Q: A lone phenylalanine stands among the methionines, histidines and polar side chains of this mostly helical site. It belongs to a FIMAH domain-containing protein from Virgibacillus.

The target, possibly one domain of that protein: MRRNYLLYTITTDDLTEKIAELKNQGEISGDETVRMLTMHLQAVKQFEKQQAAEKVVKHMDGFLQLLKRQYEVGDISEKGYRQMEIEAKSMQQQW

The starting minibinder: MSRLERYEKVGLTPELMANIFDLFADLAALPGDERHLRAARLRAAFAREIRRGGVGQPIPILTDKAVRVFDILMNNPELSDEQVDEIERILNE

Predicted structure:
Amino acid sequence: MRRNYLLYTITTDDLTEKIAELKNQGEISGDETVRMLTMHLQAVKQFEKQQAAEKVVKHMDGFLQLLKRQYEVGDISEKGYRQMEIEAKSMQQQW
Amino acid sequence: MSRLERYEKVGLTPELMANIFDLFADLAALPGDERHLRAARLRAAFAREIRRGGVGQPIPILTDKAVRVFDILMNNPELSDEQVDEIERILNE
């Protein structure tokens, strides 16, 4: 099945917006955590724009590792982590 | 709070820092100018600095150079020539 067959796709911008929402809801506590996750996604966005699927997948793995670590150290709640993890994996699977 | 303490507080490891450096090195390798060569040299130098920080330690310890370079990388996902020069300067100190 072609990756673009569905009506919409999840983008790095959608993930970035979700991080901001979670921060505003108190599910992410630190500004530094938001900055790190957001800057990572902004860099992945360049591969997304160039349709570099291999690099998008590779660096979304890096994003997921960074995200999990922020949860392990307590900067992201379990709810926030699960919501971000699901959406990030869904985005990655589209590529 | 110092830059080093900030990054240790959020649980960054040498592997996570290497992943982030690899992200920016791959970004700099997209079709373009001499930034590809500079990015490749910076990636090799940064990996060497991360390994130096972890040598002889049961838990990897971030060196001051690695933290300073990482701070530039985290604040500037699209590096200017000036920022690349600054990173090289730090790594060669």

How are variants judged?

A: Each is compared with the parent, the best design so far, and mutations always refer to the binder. All structures and binding effects are computed predictions, with no experimental measurement behind them.

Q: What happens with V10L, L23S, L27H and L30W together?

A: The variant is a far poorer predicted binder, with no reliable placement on the target. In the parent, Leu23, Leu27 and Leu30 line the second helix and cover the target around Ala43 and Phe47. Disrupting that nonpolar stripe is a likely cause, though no mutation is isolated.

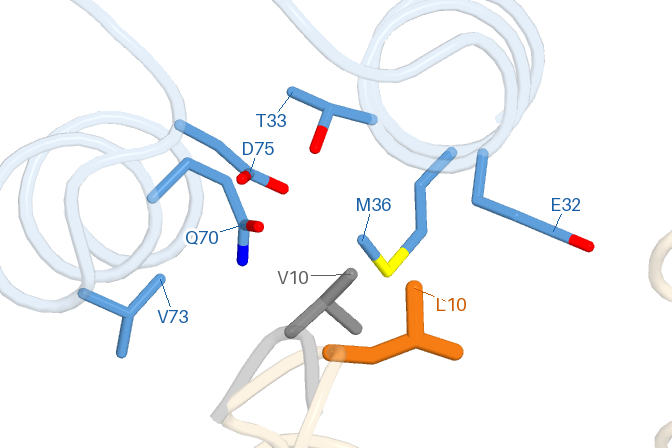
V10L, with the old side chain gray, the new one orange, and target residues including Glu32, Met36 and Gln70 blue. In every panel, a dashed line is a polar contact in that particular model; the text follows the consensus of the predictions, so the two can differ.

Q: And L23F alone?

A: It ranks lower. The binder's Leu23 rests against target His40, Ala43 and His59. Phenylalanine keeps those neighbours and also reaches Val44 and Phe47, so extra contact is not enough. The rigid ring may fit less comfortably.

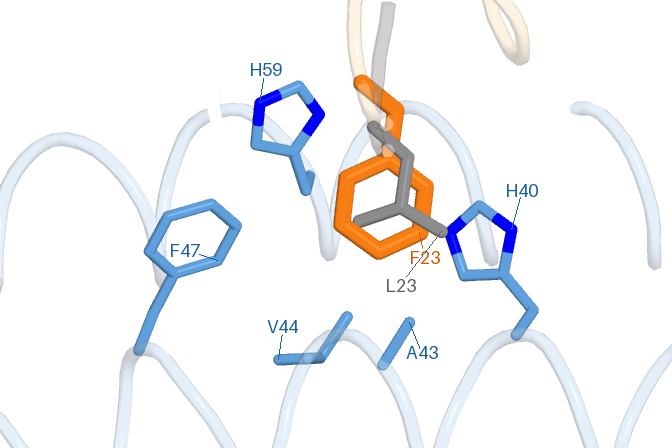
L23F among target His40, Ala43, Val44, Phe47 and His59.

Q: What about L37R, in the third helix?

A: The ranking hardly moves, and the parent stays. Neither leucine nor arginine makes lasting contact with the target here.

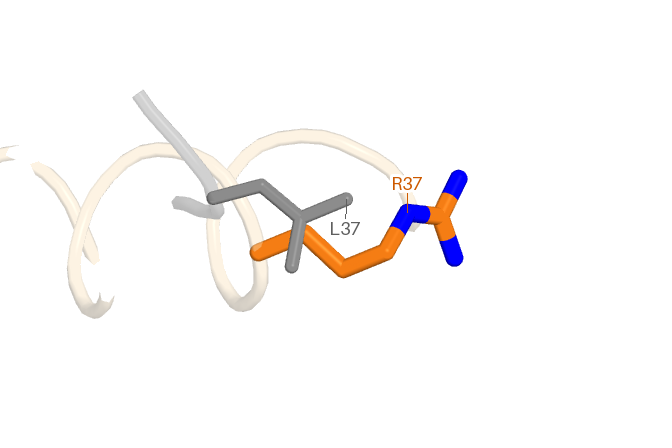
L37R, with no target residue near enough to draw.

Q: Suppose L23F is paired with D26Y?

A: That ranks far lower, and no bound arrangement is dependable. The parent's Asp26 forms salt bridges with target Lys55 and Lys58 and a hydrogen bond with His59. Tyrosine removes the charge and adds bulk, which plausibly explains the steeper fall than with L23F alone.

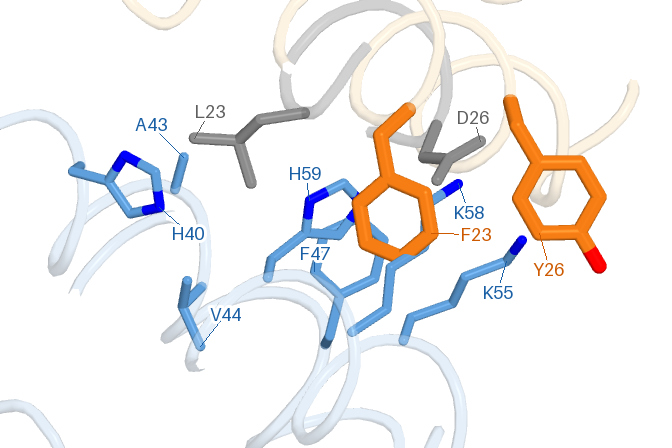
L23F and D26Y laid onto the parent's pose, near target Phe47, Lys55, Lys58 and His59.

Q: How does V10L fare with R43N?

A: This is a better predicted binder and becomes the parent. In the first helix, Leu10 keeps valine's packing on target Glu32 and its backbone hydrogen bond to Gln70, but loses Met36. Binder position 43 stays off the interface, while Pro77 and Glu78 gain contact with target Gln42. Neither mutation can take sole credit.

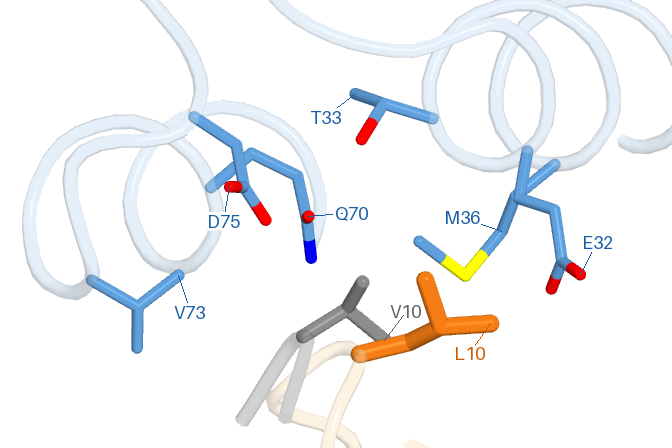
V10L beside target Glu32, Thr33, Met36 and Gln70.

Q: What does L16I do?

A: It ranks about level and is not kept. In the second helix, isoleucine lies against target Leu66 and Arg69 as leucine does, and gives up Gln65 at no apparent cost.

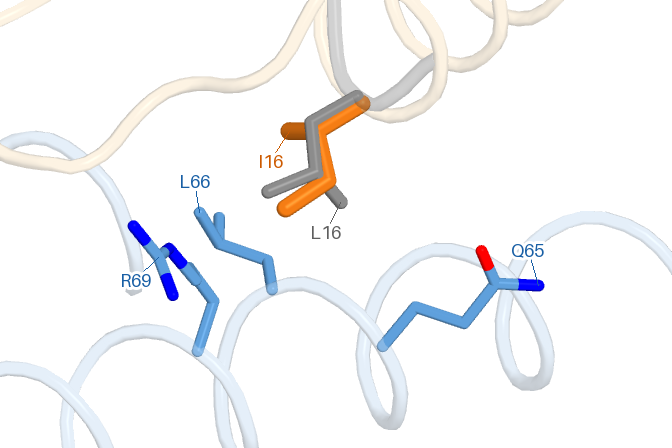
L16I facing target Gln65, Leu66 and Arg69.

Q: And R6H, in the first helix?

A: Predicted binding is essentially unchanged. The binder's Arg6 forms a salt bridge with target Glu32 in the starting design, but only grazes it in this parent, as does histidine. There seems little to lose.

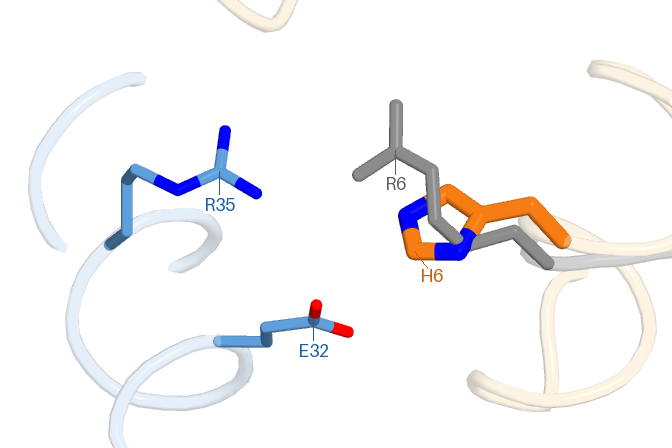
R6H near target Glu32 and Arg35.

Q: What comes of L10V, R52E, G54K and E78H?

A: The variant ranks alongside the parent, which stays. Its Val10 regains target Met36, while His78 lacks glutamate's hydrogen bond to target Gln42. Binder positions 52 and 54 have no persistent contact before or after.

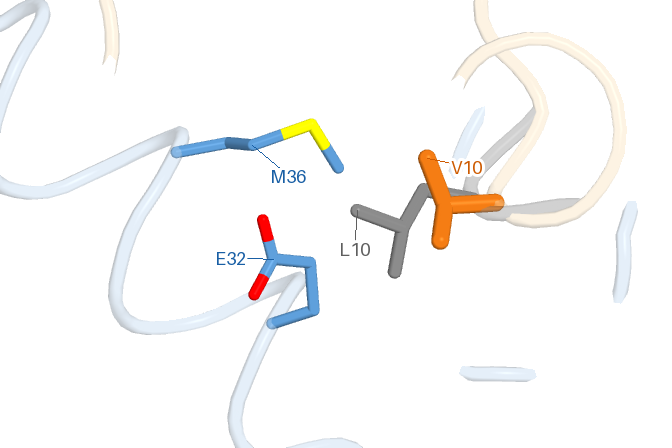
L10V beside target Glu32 and Met36.

Q: How about L16I with P60A, E78N and N92D?

A: It ranks higher, and all four mutations carry forward. The contacts don't explain why. The binder's Ile16 again loses target Gln65, Asn78 only brushes target Gln42, and positions 60 and 92 remain off the interface. Since L16I alone is neutral, the other mutations or the combination probably matter.

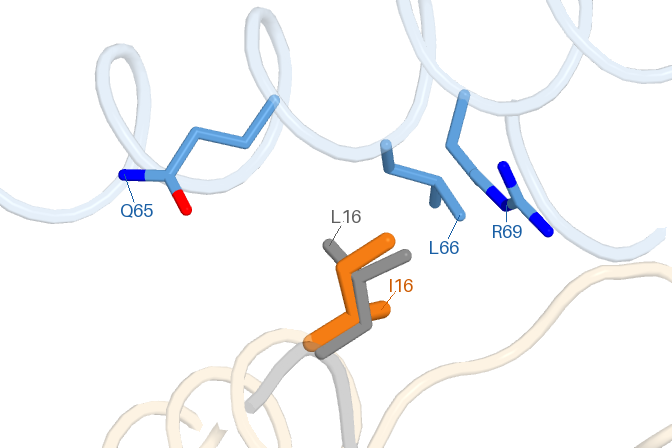
L16I with target Gln65, Leu66 and Arg69.

Q: What if I16V, L23H, L27F and L30F come together?

A: The result is a much poorer predicted binder that cannot be placed with confidence. All four parent side chains pack against the target from the second helix. Shortening one and turning three leucines into rings may spoil that face's shape, but their effects can't be separated.

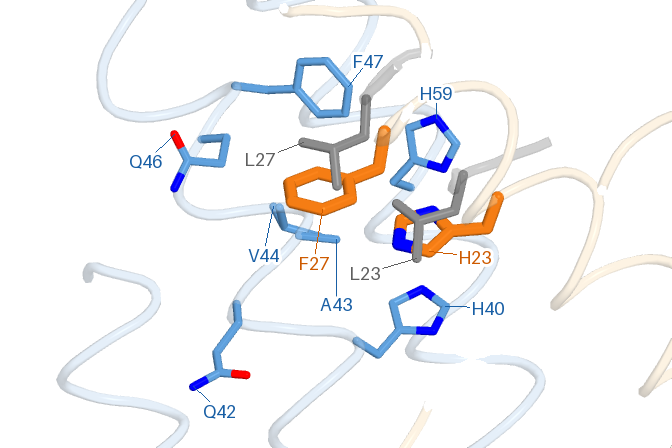
L23H and L27F near target His40, Ala43, Gln46, Phe47 and His59.

Q: And L23F alone on this parent?

A: Again it ranks lower. The ring adds target Val44 and Phe47 to leucine's contacts, just as before. The same result in two backgrounds suggests that the smaller aliphatic side chain suits the space by the target's histidines.

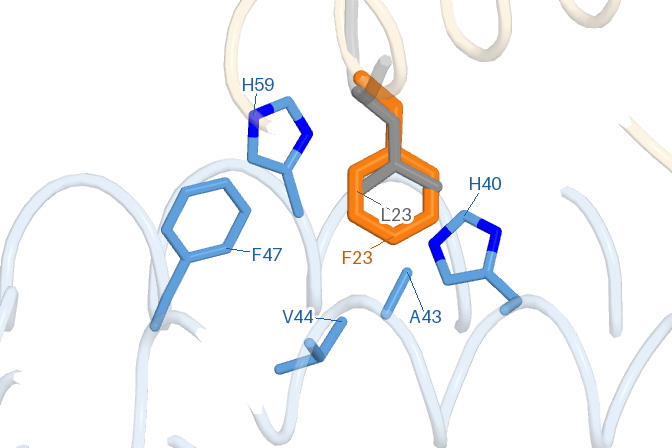
L23F against target His40, Ala43, Val44, Phe47 and His59.

Q: What do the reversions L10V and I16L do?

A: They leave the ranking much the same and are not adopted. The binder's Val10 matches leucine's contacts, which in this parent include target Met36, and Leu16 recovers target Gln65. Both positions appear to tolerate these aliphatic swaps.

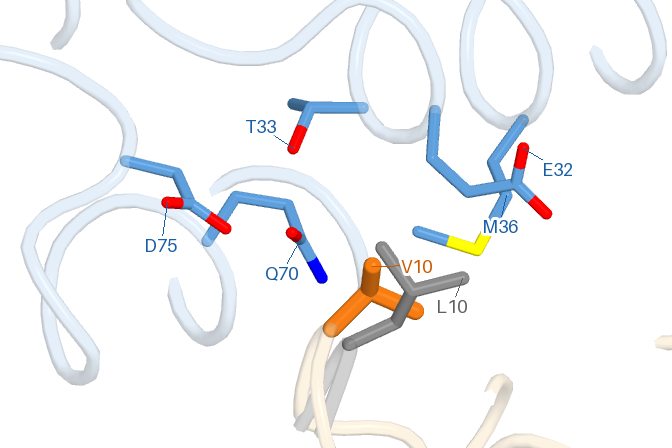
L10V near target Glu32, Met36 and Gln70.

Q: What about N75E, in the fourth helix?

A: It is a comparable predicted binder, so asparagine stays. The parent's Asn75 hydrogen-bonds to target Arg35. Glutamate could in principle pair with that arginine, but scarcely reaches it in the model.

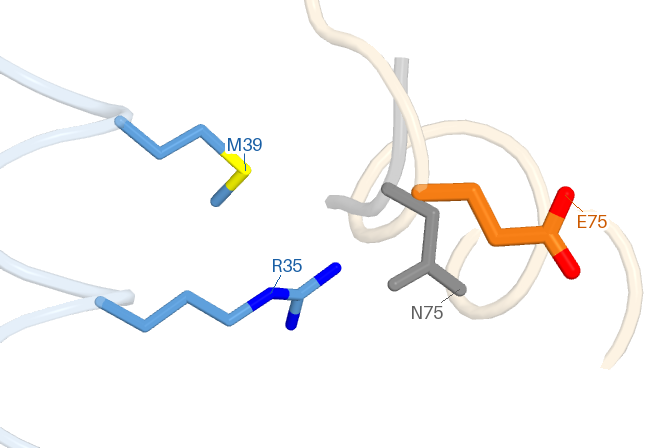
N75E beside target Arg35 and Met39.

Q: And I16Y with P77V?

A: The pair ranks lower. The binder's Tyr16 keeps target Leu66 but leaves Arg69 to pack and hydrogen-bond with His40. In a binder loop, Val77 extends proline's contact with target Met39 to Gln42 and Ala43. Losing the arginine contact might outweigh these gains, but either mutation could be responsible.

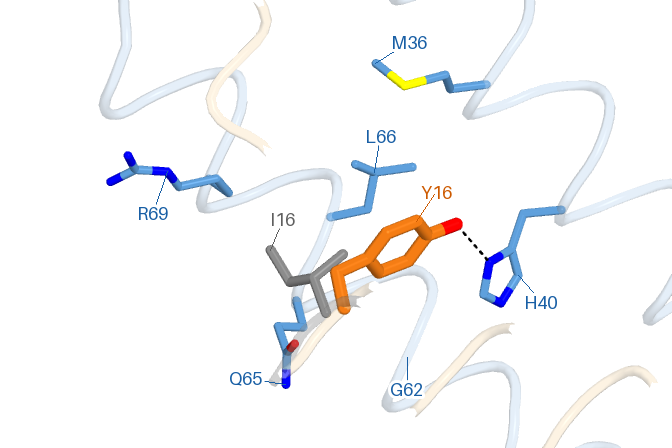
I16Y among target Met36, His40, Leu66 and Arg69.

Q: What does F70H do, in the fourth helix?

A: It gives a far better predicted binder and a new parent. The binder's Phe70 has no stable contact, whereas His70 packs against target Met39 and hydrogen-bonds to its backbone and to Gln42. Histidine's ring nitrogens allow bonds that phenylalanine cannot make, which probably drives the gain. The interface also shifts: binder Tyr7 gains a hydrogen bond to target Arg35, while binder Leu12 and Met74 leave target Met36.

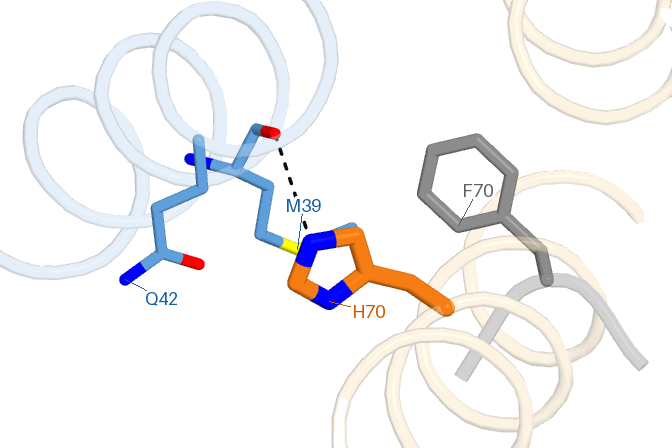
F70H by target Met39 and Gln42, with the old binder laid onto the new pose.

Q: How does L10V fare in this background?

A: There is no appreciable change in rank, and leucine remains. Valine loses target Thr33 and Met36 but keeps Glu32 and the hydrogen bond to Gln70, which uses the binder's backbone.

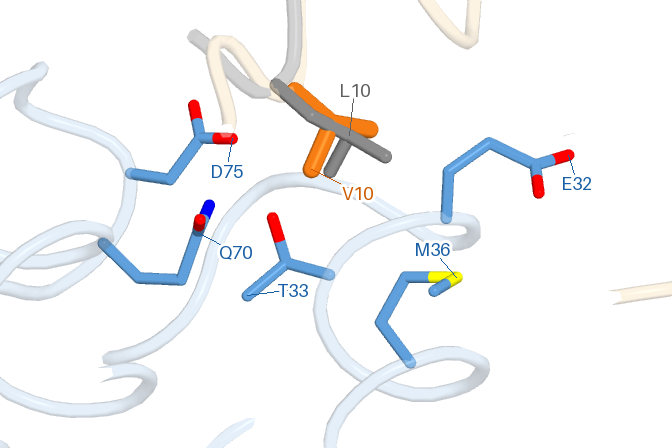
L10V with target Glu32, Thr33, Met36 and Gln70.

Q: And I20V, in the second helix?

A: It ranks far lower. The parent's Ile20 only skims target Met36 and His40. Valine loses that touch, and binder Tyr7 loses its bond to target Arg35. Such light contacts hardly explain the size of the fall; perhaps the missing carbon supports the binder's own packing.

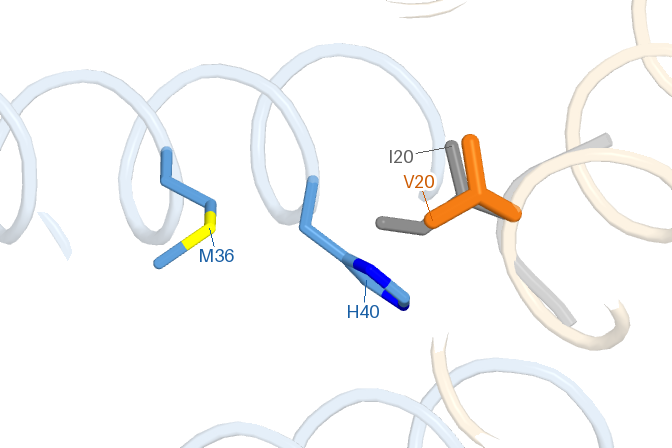
I20V near target Met36 and His40.

Q: What happens with G11K, L12Y, I16Y and H70I?

A: Predicted binding is much poorer. In the binder's loop, Lys11 loses glycine's backbone hydrogen bond to target Arg69, while Tyr12 settles on target Met36. Its Tyr16 again trades target Arg69 for His40, and Ile70 keeps target Met39 without histidine's hydrogen bonds. Those lost bonds are plausible causes, though none is isolated.

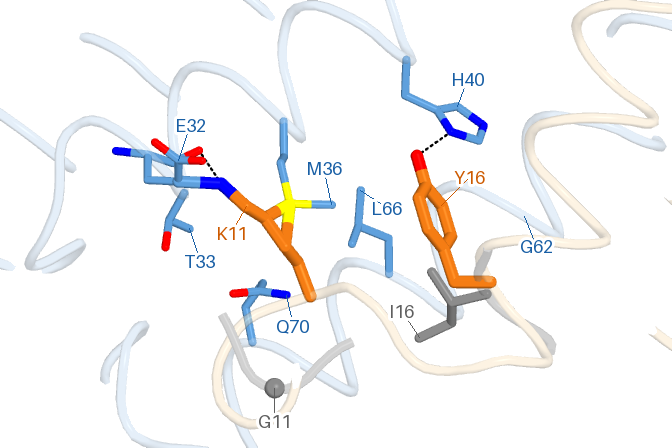
I16Y and G11K among target Glu32, Thr33, His40, Leu66 and Gln70.

Q: What about N19Q with L30D?

A: The variant ranks roughly even and is not kept. Its Gln19 preserves asparagine's hydrogen bond to target Gln65. Aspartate gives up leucine's packing on target Gln46, Phe47 and Gln50, barely reaching the last, so this end of the second helix seems forgiving.

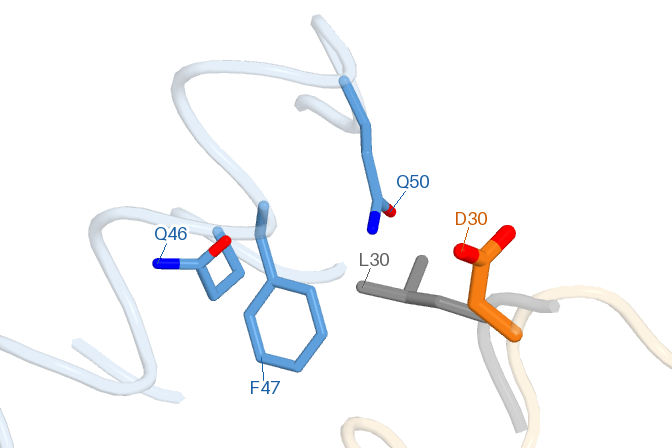
L30D beside target Gln46, Phe47 and Gln50.

Q: Which design is best overall?

A: The F70H variant, which also carries V10L, L16I, R43N, P60A, E78N and N92D. It ranks far higher than the start, with a confidently predicted interface.

Its sequence: MSRLERYEKLGLTPEIMANIFDLFADLAALPGDERHLRAARLNAAFAREIRRGGVGQPIAILTDKAVRVHDILMNNPNLSDEQVDEIERILDE

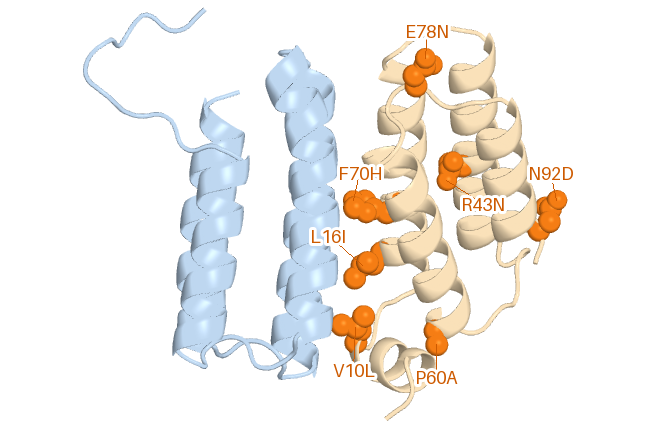
The final complex, with the target pale blue, the binder pale orange and side chains that differ from the start as orange spheres.

Q: So what does this target want from a binder?

A: The predictions favor histidine at binder position 70, hydrogen-bonding to target Gln42 and the Met39 backbone. On the binder's second helix, they favor Ile20 over valine, Leu23 against target His40, Ala43 and His59, and probably an acidic Asp26 facing target Lys55 and Lys58.

Binder position 16 takes leucine or isoleucine against target Leu66 and Arg69, and position 10 takes leucine or valine. The best design also keeps backbone hydrogen bonds from its Leu10 and Gly11 to target Gln70 and Arg69.

The predictions disfavor phenylalanine at binder position 23. Tyrosine at 16 or 26 and wholesale replacement of the leucine stripe also look unfavorable, though that evidence comes only from combined mutations.